Q: The target is a DUF2577 domain-containing protein from an unclassified Sporosarcina, or possibly one domain of it: MLDIIKRNALKGVNASGPVELIGAVVTQAPPDLAIQLKNDSKLPIPKEIIIVAEHLTRHERKVQIKSSDIKGFTMSADNHVHGYEAIDMTEAEVTFLDELKAGDEVLVTALQGGQTYYIADRVVRYE

The starting nanobody, numbered sequentially along its chain, is: QVQLVESGGGLVQAGGSLRLSCAASGSISSINTMGWYRQAPGKERELVAAIWVITGVTYYADSVKGRFTISRDNAKNTVYLQMNSLKPEDTAVYYCAASEVFKRVLYWGQGTQVTVSS

Predicted structure:
């Protein structure tokens, strides 16, 4: 009974085409990004078939910044300095600089039957 | 359930050329990548070149870039390695390999000897 149920569940999962993730290591940093899968082939994957989650790239975002907990003073001008107790920037731009670098460990999935690879996230191991 | 048959190896003088062939048969619909590895006496097997079989994207080891070309005839399920400007350091047994997405087990051919004399 249990073996029959297990076999039927496996058939259902395989028919749906489940997404598999595999570990990889970044071997070359952007712009000539390359990764190597952690499998027996140790196959290097070149940038032409890699898609990277944008948060792993150098990129920009427009933001609003409001805080009542930030205090400071303006720069001196004509012997005057003014205090401020809040920041309210209605449109600011943030540049994210922490892109992939050689040696990073990443989680990867394959698309299009292994013809394109997607880097989902950078991972760490606490030792 | 995938069978790989290599051919085209032999003895050649330095500076010469050889073309290796690898014919794939059996349950080949799940194969996403094919390639060539080589193993010289006393050394570990190393990847030489690979091709992603649908897109045609290629990879080459630094030691063979500009001299070797991997290609595939999709109609014949055959992968070729054109080896030009051969050097004695290229002497090795050359193995065809094929892989499925995320499988740990590669399918291997029997190997073909390439010997480059100085």
């Amino acid at each position: 009974m249990l073996d029959i149920i297990k076999r039927n569940a496996l058939k259902g999962v395989n028919a749906s085409g489940p997404v598999e993730l595999i570990g990889a290591v970044v071997t070359q940093a952007p712009p000539d990004l390359a990764i190597q899968l952690k499998n027996d082939s140790k196959l290097p994957i070149p940038k032409e078939i890699i898609i990277v989650a944008e948060h792993l790239t150098r990129h920009e975002r427009k933001v609003q910044i409001k805080s009542s907990d930030i205090k400071g003073f303006t720069m001196s001008a004509d012997n005057h300095v003014h205090g401020y107790e809040a920041i309210d920037m209605t449109e600011a731009e943030v540049t994210f600089l922490d892109e992939l670098k050689a040696g990073d460990e990443v989680l990867v999935t394959a698309l299009q039957g292994g013809q394109t690879y997607y880097i989902a996230d950078r991972v760490v191991r606490y030792e | 359930q995938v069978q790989l048959v290599e051919s085209g190896g032999g003895l050649v003088q330095a500076g010469g050329s050889l073309r290796l062939s690898c014919a794939a048969s059996g349950s080949i619909s799940s194969i996403n990548t094919m390639g060539w590895y080589r193993q010289a006496p006393g050394k570990e097997r190393e990847l030489v070149a690979a091709i992603w079989v649908i897109t045609g994207v290629t990879y080459y080891a630094d030691s063979v870039k500009g001299r070797f070309t991997i290609s595939r005839d999709n109609a014949k399920n055959t992968v070729y390695l054109q080896m030009n400007s051969l050097k004695p350091e290229d002497t090795a047994v050359y193995y065809c390999a094929a892989s499925e997405v995320f499988k740990r087990v590669l399918y291997w051919g029997q190997g073909t000897q390439v010997t480059v004399s100085s």

A: All structures and binding changes here are computed, and none has been checked by measurement.

Q: What happens with W52->A + T55->A in the nanobody's CDR2?

A: W52 lies against target L43, I45, P46, I49, Q115 and Y117, hydrogen-bonding to Y117 and the G114 backbone. T55 touches and hydrogen-bonds to target Q115. The variant is predicted to bind far worse, with no reliable placement on the target. Alanine probably leaves the hydrophobic patch uncovered and gives up side-chain hydrogen bonds. The starting design remains the parent, the best so far, on which each variant is built.

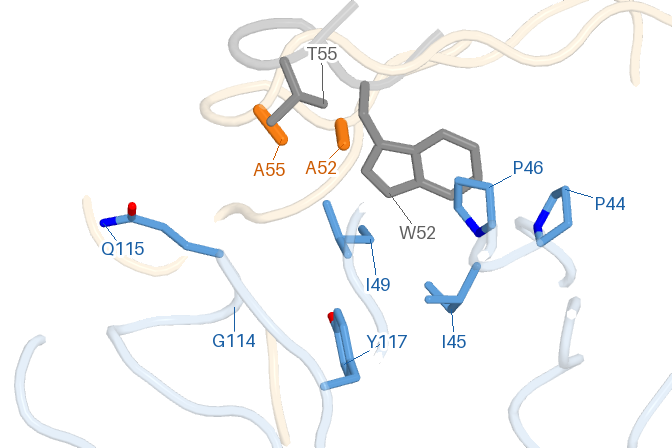
W52->A + T55->A near target I45, P46, I49 and Q115, with old side chains gray, new ones orange and target residues blue. Each close-up shows one of several predicted models, with close polar atoms joined by dashes; the discussion ignores those that don't recur across predictions.

Q: How about R104->F + V105->I in CDR3?

A: R104 only grazes target K38 and D40, and V105 brushes D40. Predicted affinity is about the same, so the parent stays. F104 rests against target N39, while I105 finds no lasting contact. Extra hydrophobic bulk seems to offer little beside this polar loop.

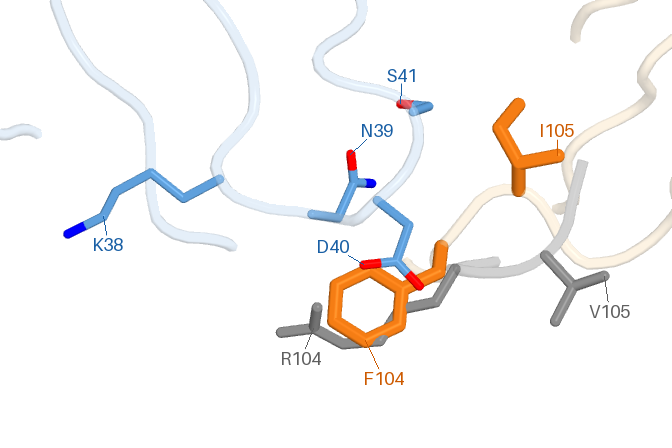
R104->F + V105->I beside target K38, N39, D40 and S41.

Q: What does Y59->F + F102->W do?

A: Y59 in CDR2 sits against target P44, and F102 in CDR3 covers target E20, I22, T109 and A110. The modelled interface holds about level, and neither mutation is kept. F59 still meets P44, and W102 retains its neighbours except T109. The tyrosine hydroxyl appears dispensable, and the larger ring at 102 reaches nothing new.

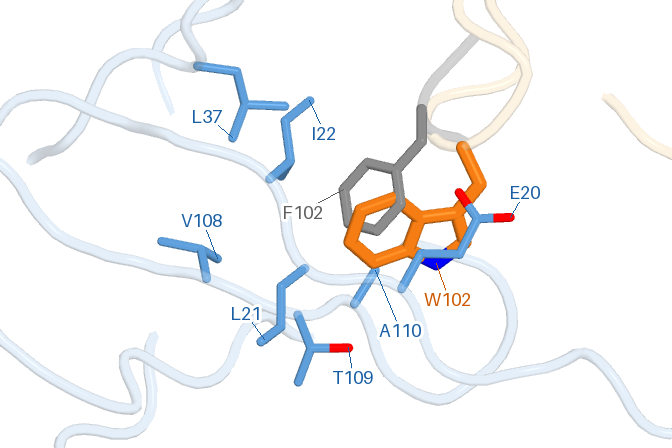
F102->W among target E20, I22, T109 and A110.

Q: And W52->Y + R104->Y?

A: W52 spans the target patch from L43 to I49 and reaches G114, Q115 and Y117, while R104 skims target K38 and D40. This pair is expected to reduce affinity and is dropped. Its position on the target is uncertain. Tyrosine is aromatic but may not reproduce the indole's breadth and hydrogen-bond geometry, although Y104 could also contribute.

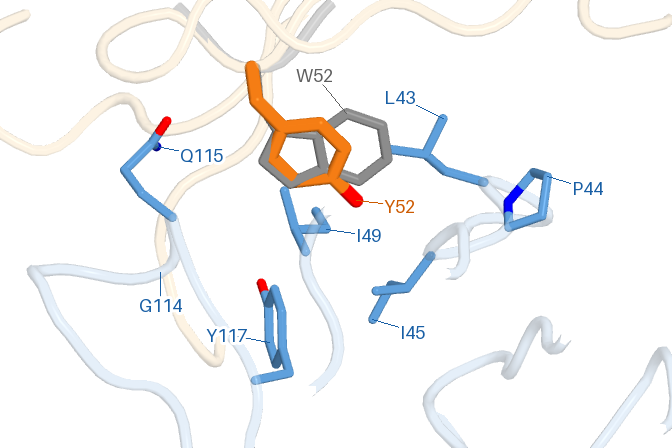
W52->Y near target L43, I45, I49, G114 and Y117.

Q: What comes of T33->N + V101->T?

A: T33 in CDR1 touches target L43, and V101 in CDR3 lies over target G113 and G114. Predicted affinity is lower, so the parent is unchanged. No dependable complex emerges. Both mutations put more polar groups at close, largely nonpolar contacts, where shedding water may cost more than it returns.

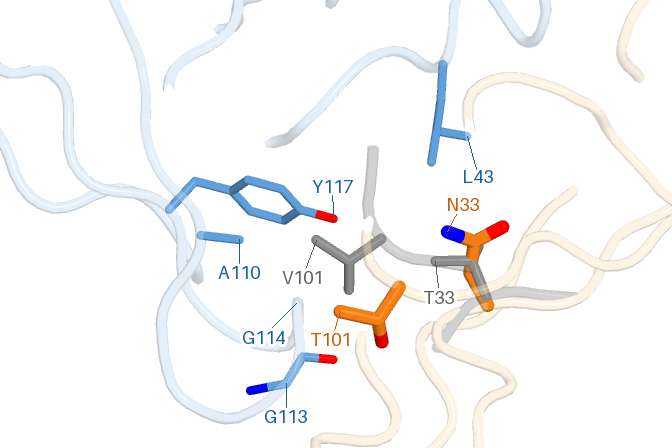
T33->N + V101->T, laid onto the parent's pose, near target L43, G113 and G114.

Q: How does Y59->L + F102->Y fare?

A: Y59 meets target P44, and F102 contacts target E20, I22, T109 and A110. The variant is predicted to bind about as well as the parent and is not adopted. L59 keeps the proline contact, while Y102 adds hydrogen bonds to T109 and the backbones of E20 and A110. However, nanobody N32 and W52 lose their bonds to target Y117, and W52 leaves target I45. The gains and losses may cancel.

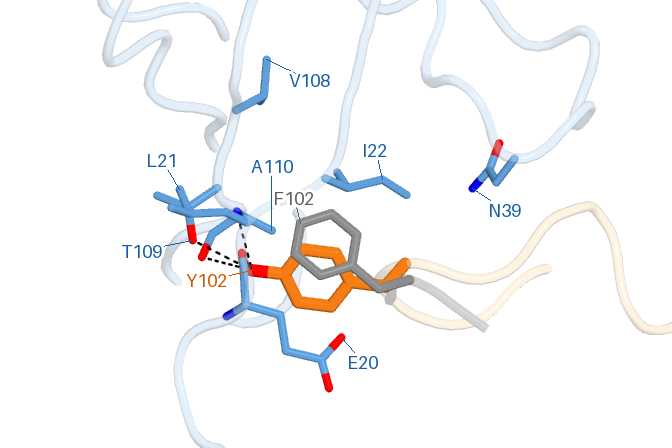
F102->Y among target E20, I22, T109 and A110.

Q: What about T33->G + L106->H?

A: T33 contacts target L43, and L106 in CDR3 leans on target S41. The modelled interface deteriorates sharply, and the parent stands. The variant has no trustworthy docking position. Glycine removes the side chain facing L43 and may loosen CDR1, while histidine replaces a hydrophobic surface with a polar ring. Either could be responsible.

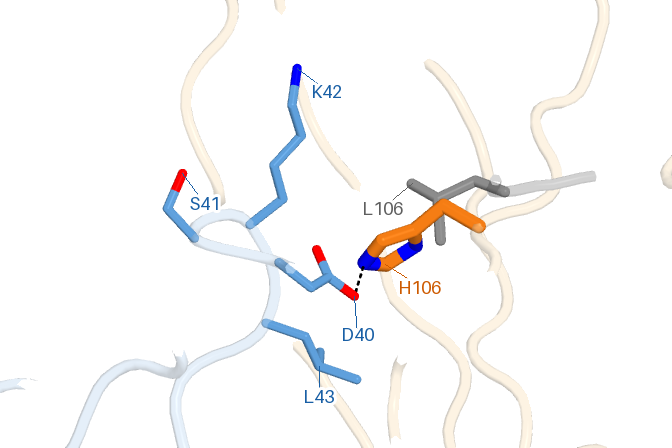
L106->H beside target D40, S41, K42 and L43.

Q: What is the effect of I54->N + F102->H?

A: I54 in CDR2 lies against target Q115 and bonds to it through its own backbone. F102 covers target E20, I22, T109 and A110. The variant is predicted to bind worse and is set aside. Its contacts cannot be read with confidence, but both replacements are more polar, which plausibly weakens nonpolar packing at these separate sites.

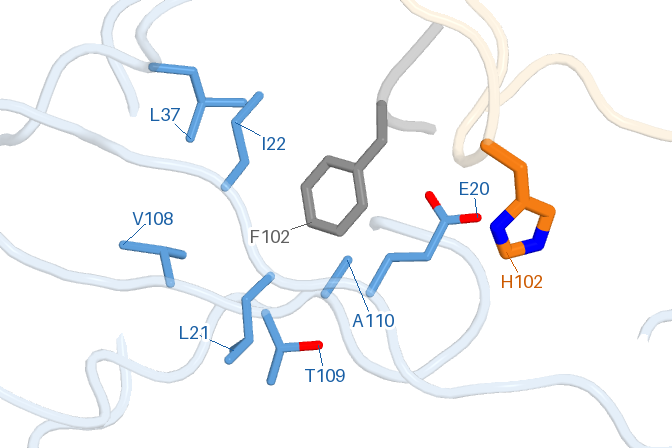
F102->H, laid onto the parent's pose, near target E20, I22, T109 and A110.

Q: And N32->S + T55->R?

A: N32 in CDR1 touches target G114 and hydrogen-bonds to its backbone and to Y117, while its own backbone bonds to Q115. T55 also touches and bonds to target Q115. Predicted affinity is higher, and this variant becomes the parent.

S32 retains only the backbone bond to Q115. R55 stays engaged with Q115, lies along target I49, and hydrogen-bonds to target T116 and the E48 backbone. Elsewhere, nanobody Y59 gains target L43, framework L47 leaves target P44, and W52 loses target Y117. Arginine's long nonpolar stem and hydrogen-bonding tip may outweigh these losses, but the serine's share cannot be separated.

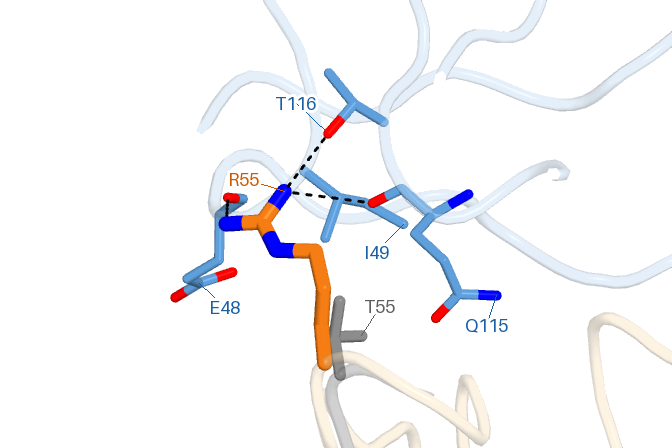
T55->R among target E48, I49, Q115 and T116.

Q: What does I54->V + Y59->F do to this parent?

A: I54 touches target Q115 and makes a backbone bond to it, and Y59 now meets target L43 and P44. Predicted affinity hardly moves, and the parent is retained. V54 and F59 preserve all these contacts, suggesting that neither isoleucine's extra carbon nor tyrosine's hydroxyl matters much.

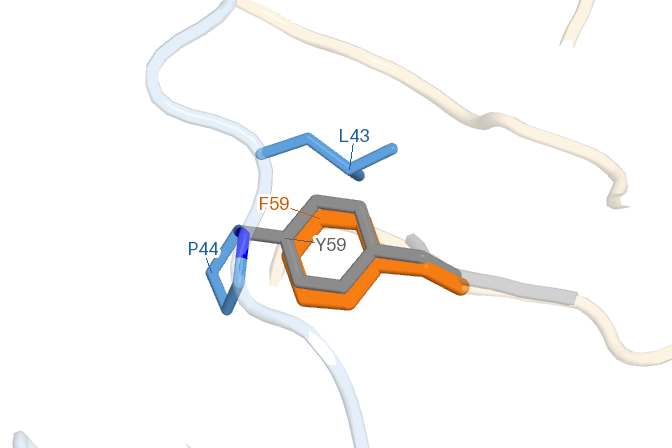
Y59->F beside target L43 and P44.

Q: How about W52->K + I54->L?

A: W52 contacts target L43, I45, P46, I49 and Q115, and I54 also rests on Q115. The mutations are expected to reduce affinity greatly and are discarded. The binding arrangement is unresolved. Lysine would put a narrow, charged chain on a broad hydrophobic patch, and leucine's different branching may add to the cost.

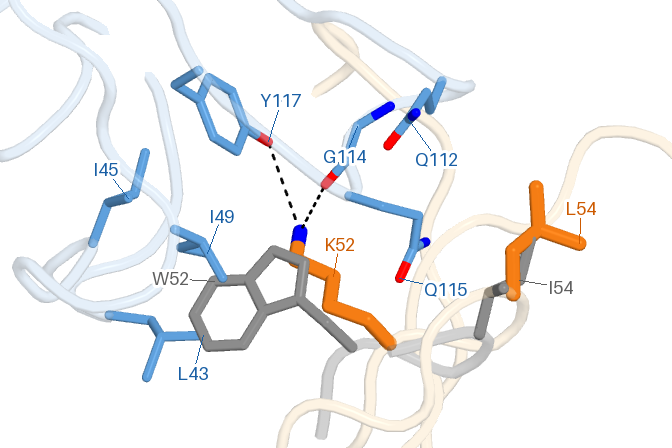
W52->K + I54->L near target L43, I45, I49 and Q115.

Q: What happens with S99->L + F102->L in CDR3?

A: S99 has no persistent target contact. In this parent, F102 touches target E20, I22, L37, T109, A110 and Y117, and its backbone bonds to N39. The modelled interface improves, making this variant the new parent.

L99 reaches target S41, while L102 has a smaller footprint on target A110 and G113. Nanobody R104 gains a hydrogen bond to the target L21 backbone, S32 meets target G114, and L47 returns to target P44. Meanwhile, L47 and Y59 lose target L43, and V101 loses target G113. Leucine may fill a gap at 99 and let the loop settle differently at 102, but the contacts alone do not explain the gain or divide the credit.

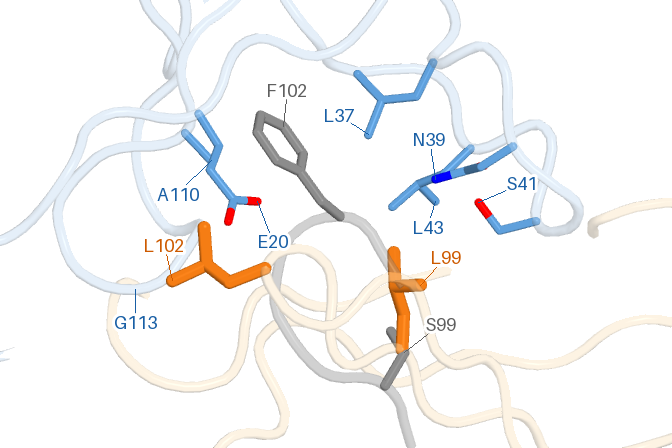
S99->L + F102->L near target E20, S41, A110 and G113.

Q: And W52->I + I54->D?

A: W52 covers target L43, I45, P46, I49 and Q115, with I54 against Q115 beside it. Predicted affinity is far lower, so the parent stays. The complex cannot be modelled reliably. Isoleucine is hydrophobic but probably too small to span the patch, and aspartate may bring an unpaired charge into the interface.

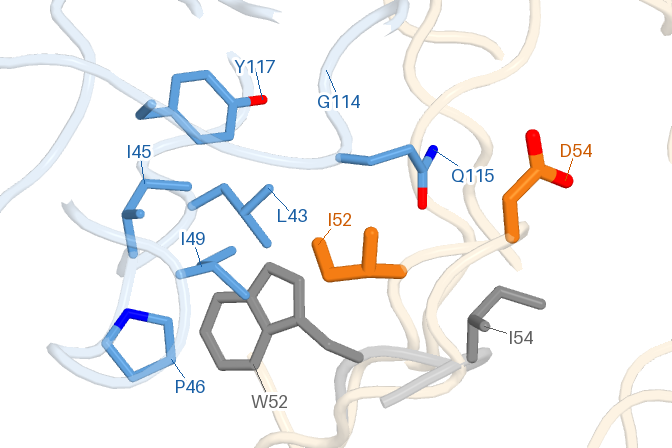
W52->I + I54->D near target L43, I45, P46, I49 and Q115.

Q: What comes of S32->H + I54->L?

A: S32 touches target G114 and I54 touches target Q115, and both bond to Q115 through their backbones. The variant is predicted to bind much worse and is not kept. Those bonds survive, and L54 still meets Q115, but H32 sits against target G113 instead. Nanobody W52 loses Q115, L102 trades target G113 for I22, L47 trades target P44 for L43, and V57 gains target E48. Histidine's bulk or leucine's shape may shift the fit, though these exchanges do not clearly explain so large a drop.

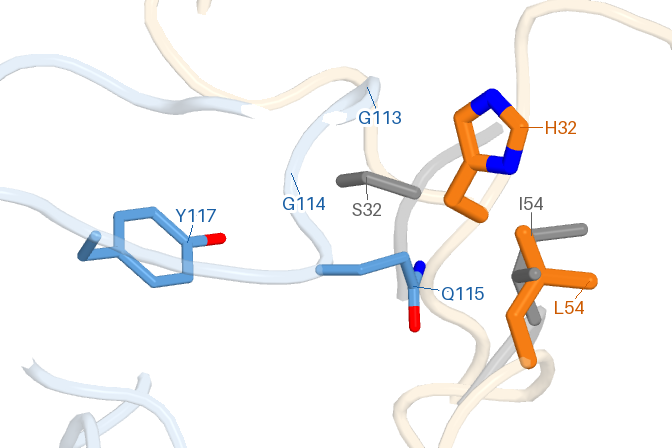
S32->H + I54->L near target G113, G114, Q115 and Y117.

Q: How does L102->Q + L106->H fare?

A: L102 contacts target A110 and G113, and L106 lies against target D40 and S41. The modelled interface deteriorates, leaving the parent in place. Q102 only brushes target E20 and A110. H106 keeps its neighbours, adds target N39 and hydrogen-bonds to S41, but nanobody L99 loses S41, while V101 gains target A110. The new polar bond apparently fails to repay the lost leucine packing.

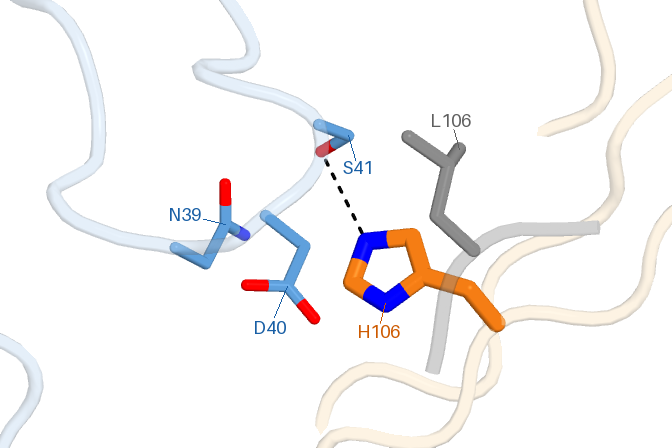
L106->H beside target N39, D40 and S41.

Q: What about W52->S + L106->Y?

A: W52 spans target L43, I45, P46, I49 and Q115, and L106 meets target D40 and S41. This combination is expected to reduce affinity steeply and is dropped. No credible binding geometry emerges. Serine would leave most of the hydrophobic patch bare, and tyrosine might crowd the loop around S41.

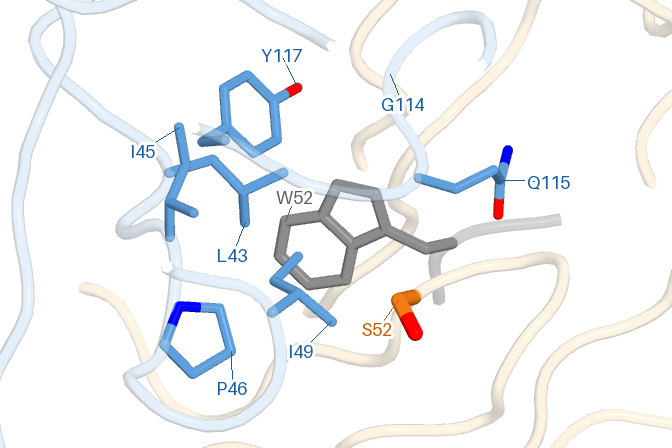
W52->S near target L43, I45, P46, I49 and Q115.

Q: And W52->M + L99->H?

A: W52 rests on target L43, I45, P46, I49 and Q115, and L99 touches target S41. Predicted affinity is much lower, and the parent is retained. The nanobody's placement is again uncertain. Flexible methionine probably cannot stand in for a rigid, flat indole, and histidine may fit poorly where leucine sits.

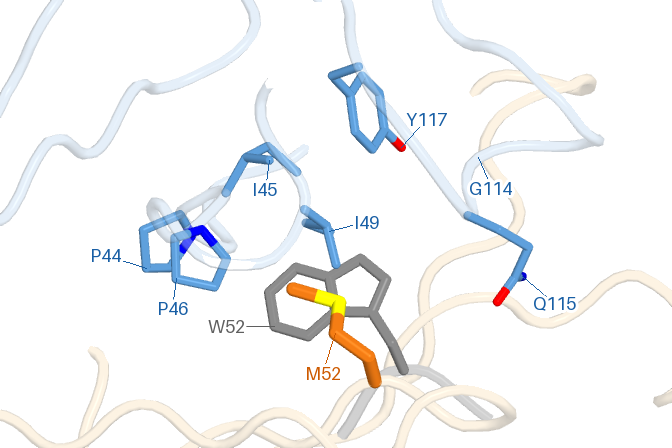
W52->M near target I45, P46, I49 and Q115.

Q: Which design is best overall?

A: It carries N32->S + T55->R + S99->L + F102->L and is predicted to bind far better than the start, with moderate confidence in its modelled interface.

Its sequence is: QVQLVESGGGLVQAGGSLRLSCAASGSISSISTMGWYRQAPGKERELVAAIWVIRGVTYYADSVKGRFTISRDNAKNTVYLQMNSLKPEDTAVYYCAALEVLKRVLYWGQGTQVTVSS

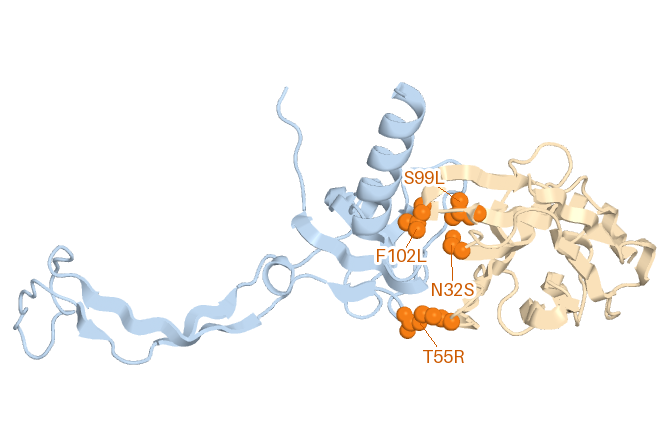
The final complex, with the target pale blue, the nanobody pale orange and side chains that differ from the start as orange spheres.

Q: What does this target want from a binder?

A: The predictions favor tryptophan at nanobody position 52, covering target L43, I45, P46, I49 and Q115. Every variant replacing it is predicted to bind worse, although each also carries another mutation. Around target Q115, they favor backbone hydrogen bonds from positions 32, 54 and 55, with small serine at 32, branched isoleucine or valine at 54, and arginine at 55 reaching target I49 and T116.

In CDR3, they favor leucines at 99 and 106 against target S41, and at 102 against target A110 and G113. Supporting contacts come from nanobody T33 on target L43, V57 on target I49, L47 on target P44, and Y37 and R104 bonding to the target backbone. Position 59 accepts tyrosine, phenylalanine or leucine beside target P44.

Since the mutations come in pairs, the cautions are inferences too. The predictions argue against shrinking W52, replacing T33 with glycine or asparagine, putting histidine at 32 or leucine at 54, and placing small or flexible polar groups or histidine at the nonpolar contacts made by 54, 99, 101, 102 and 106.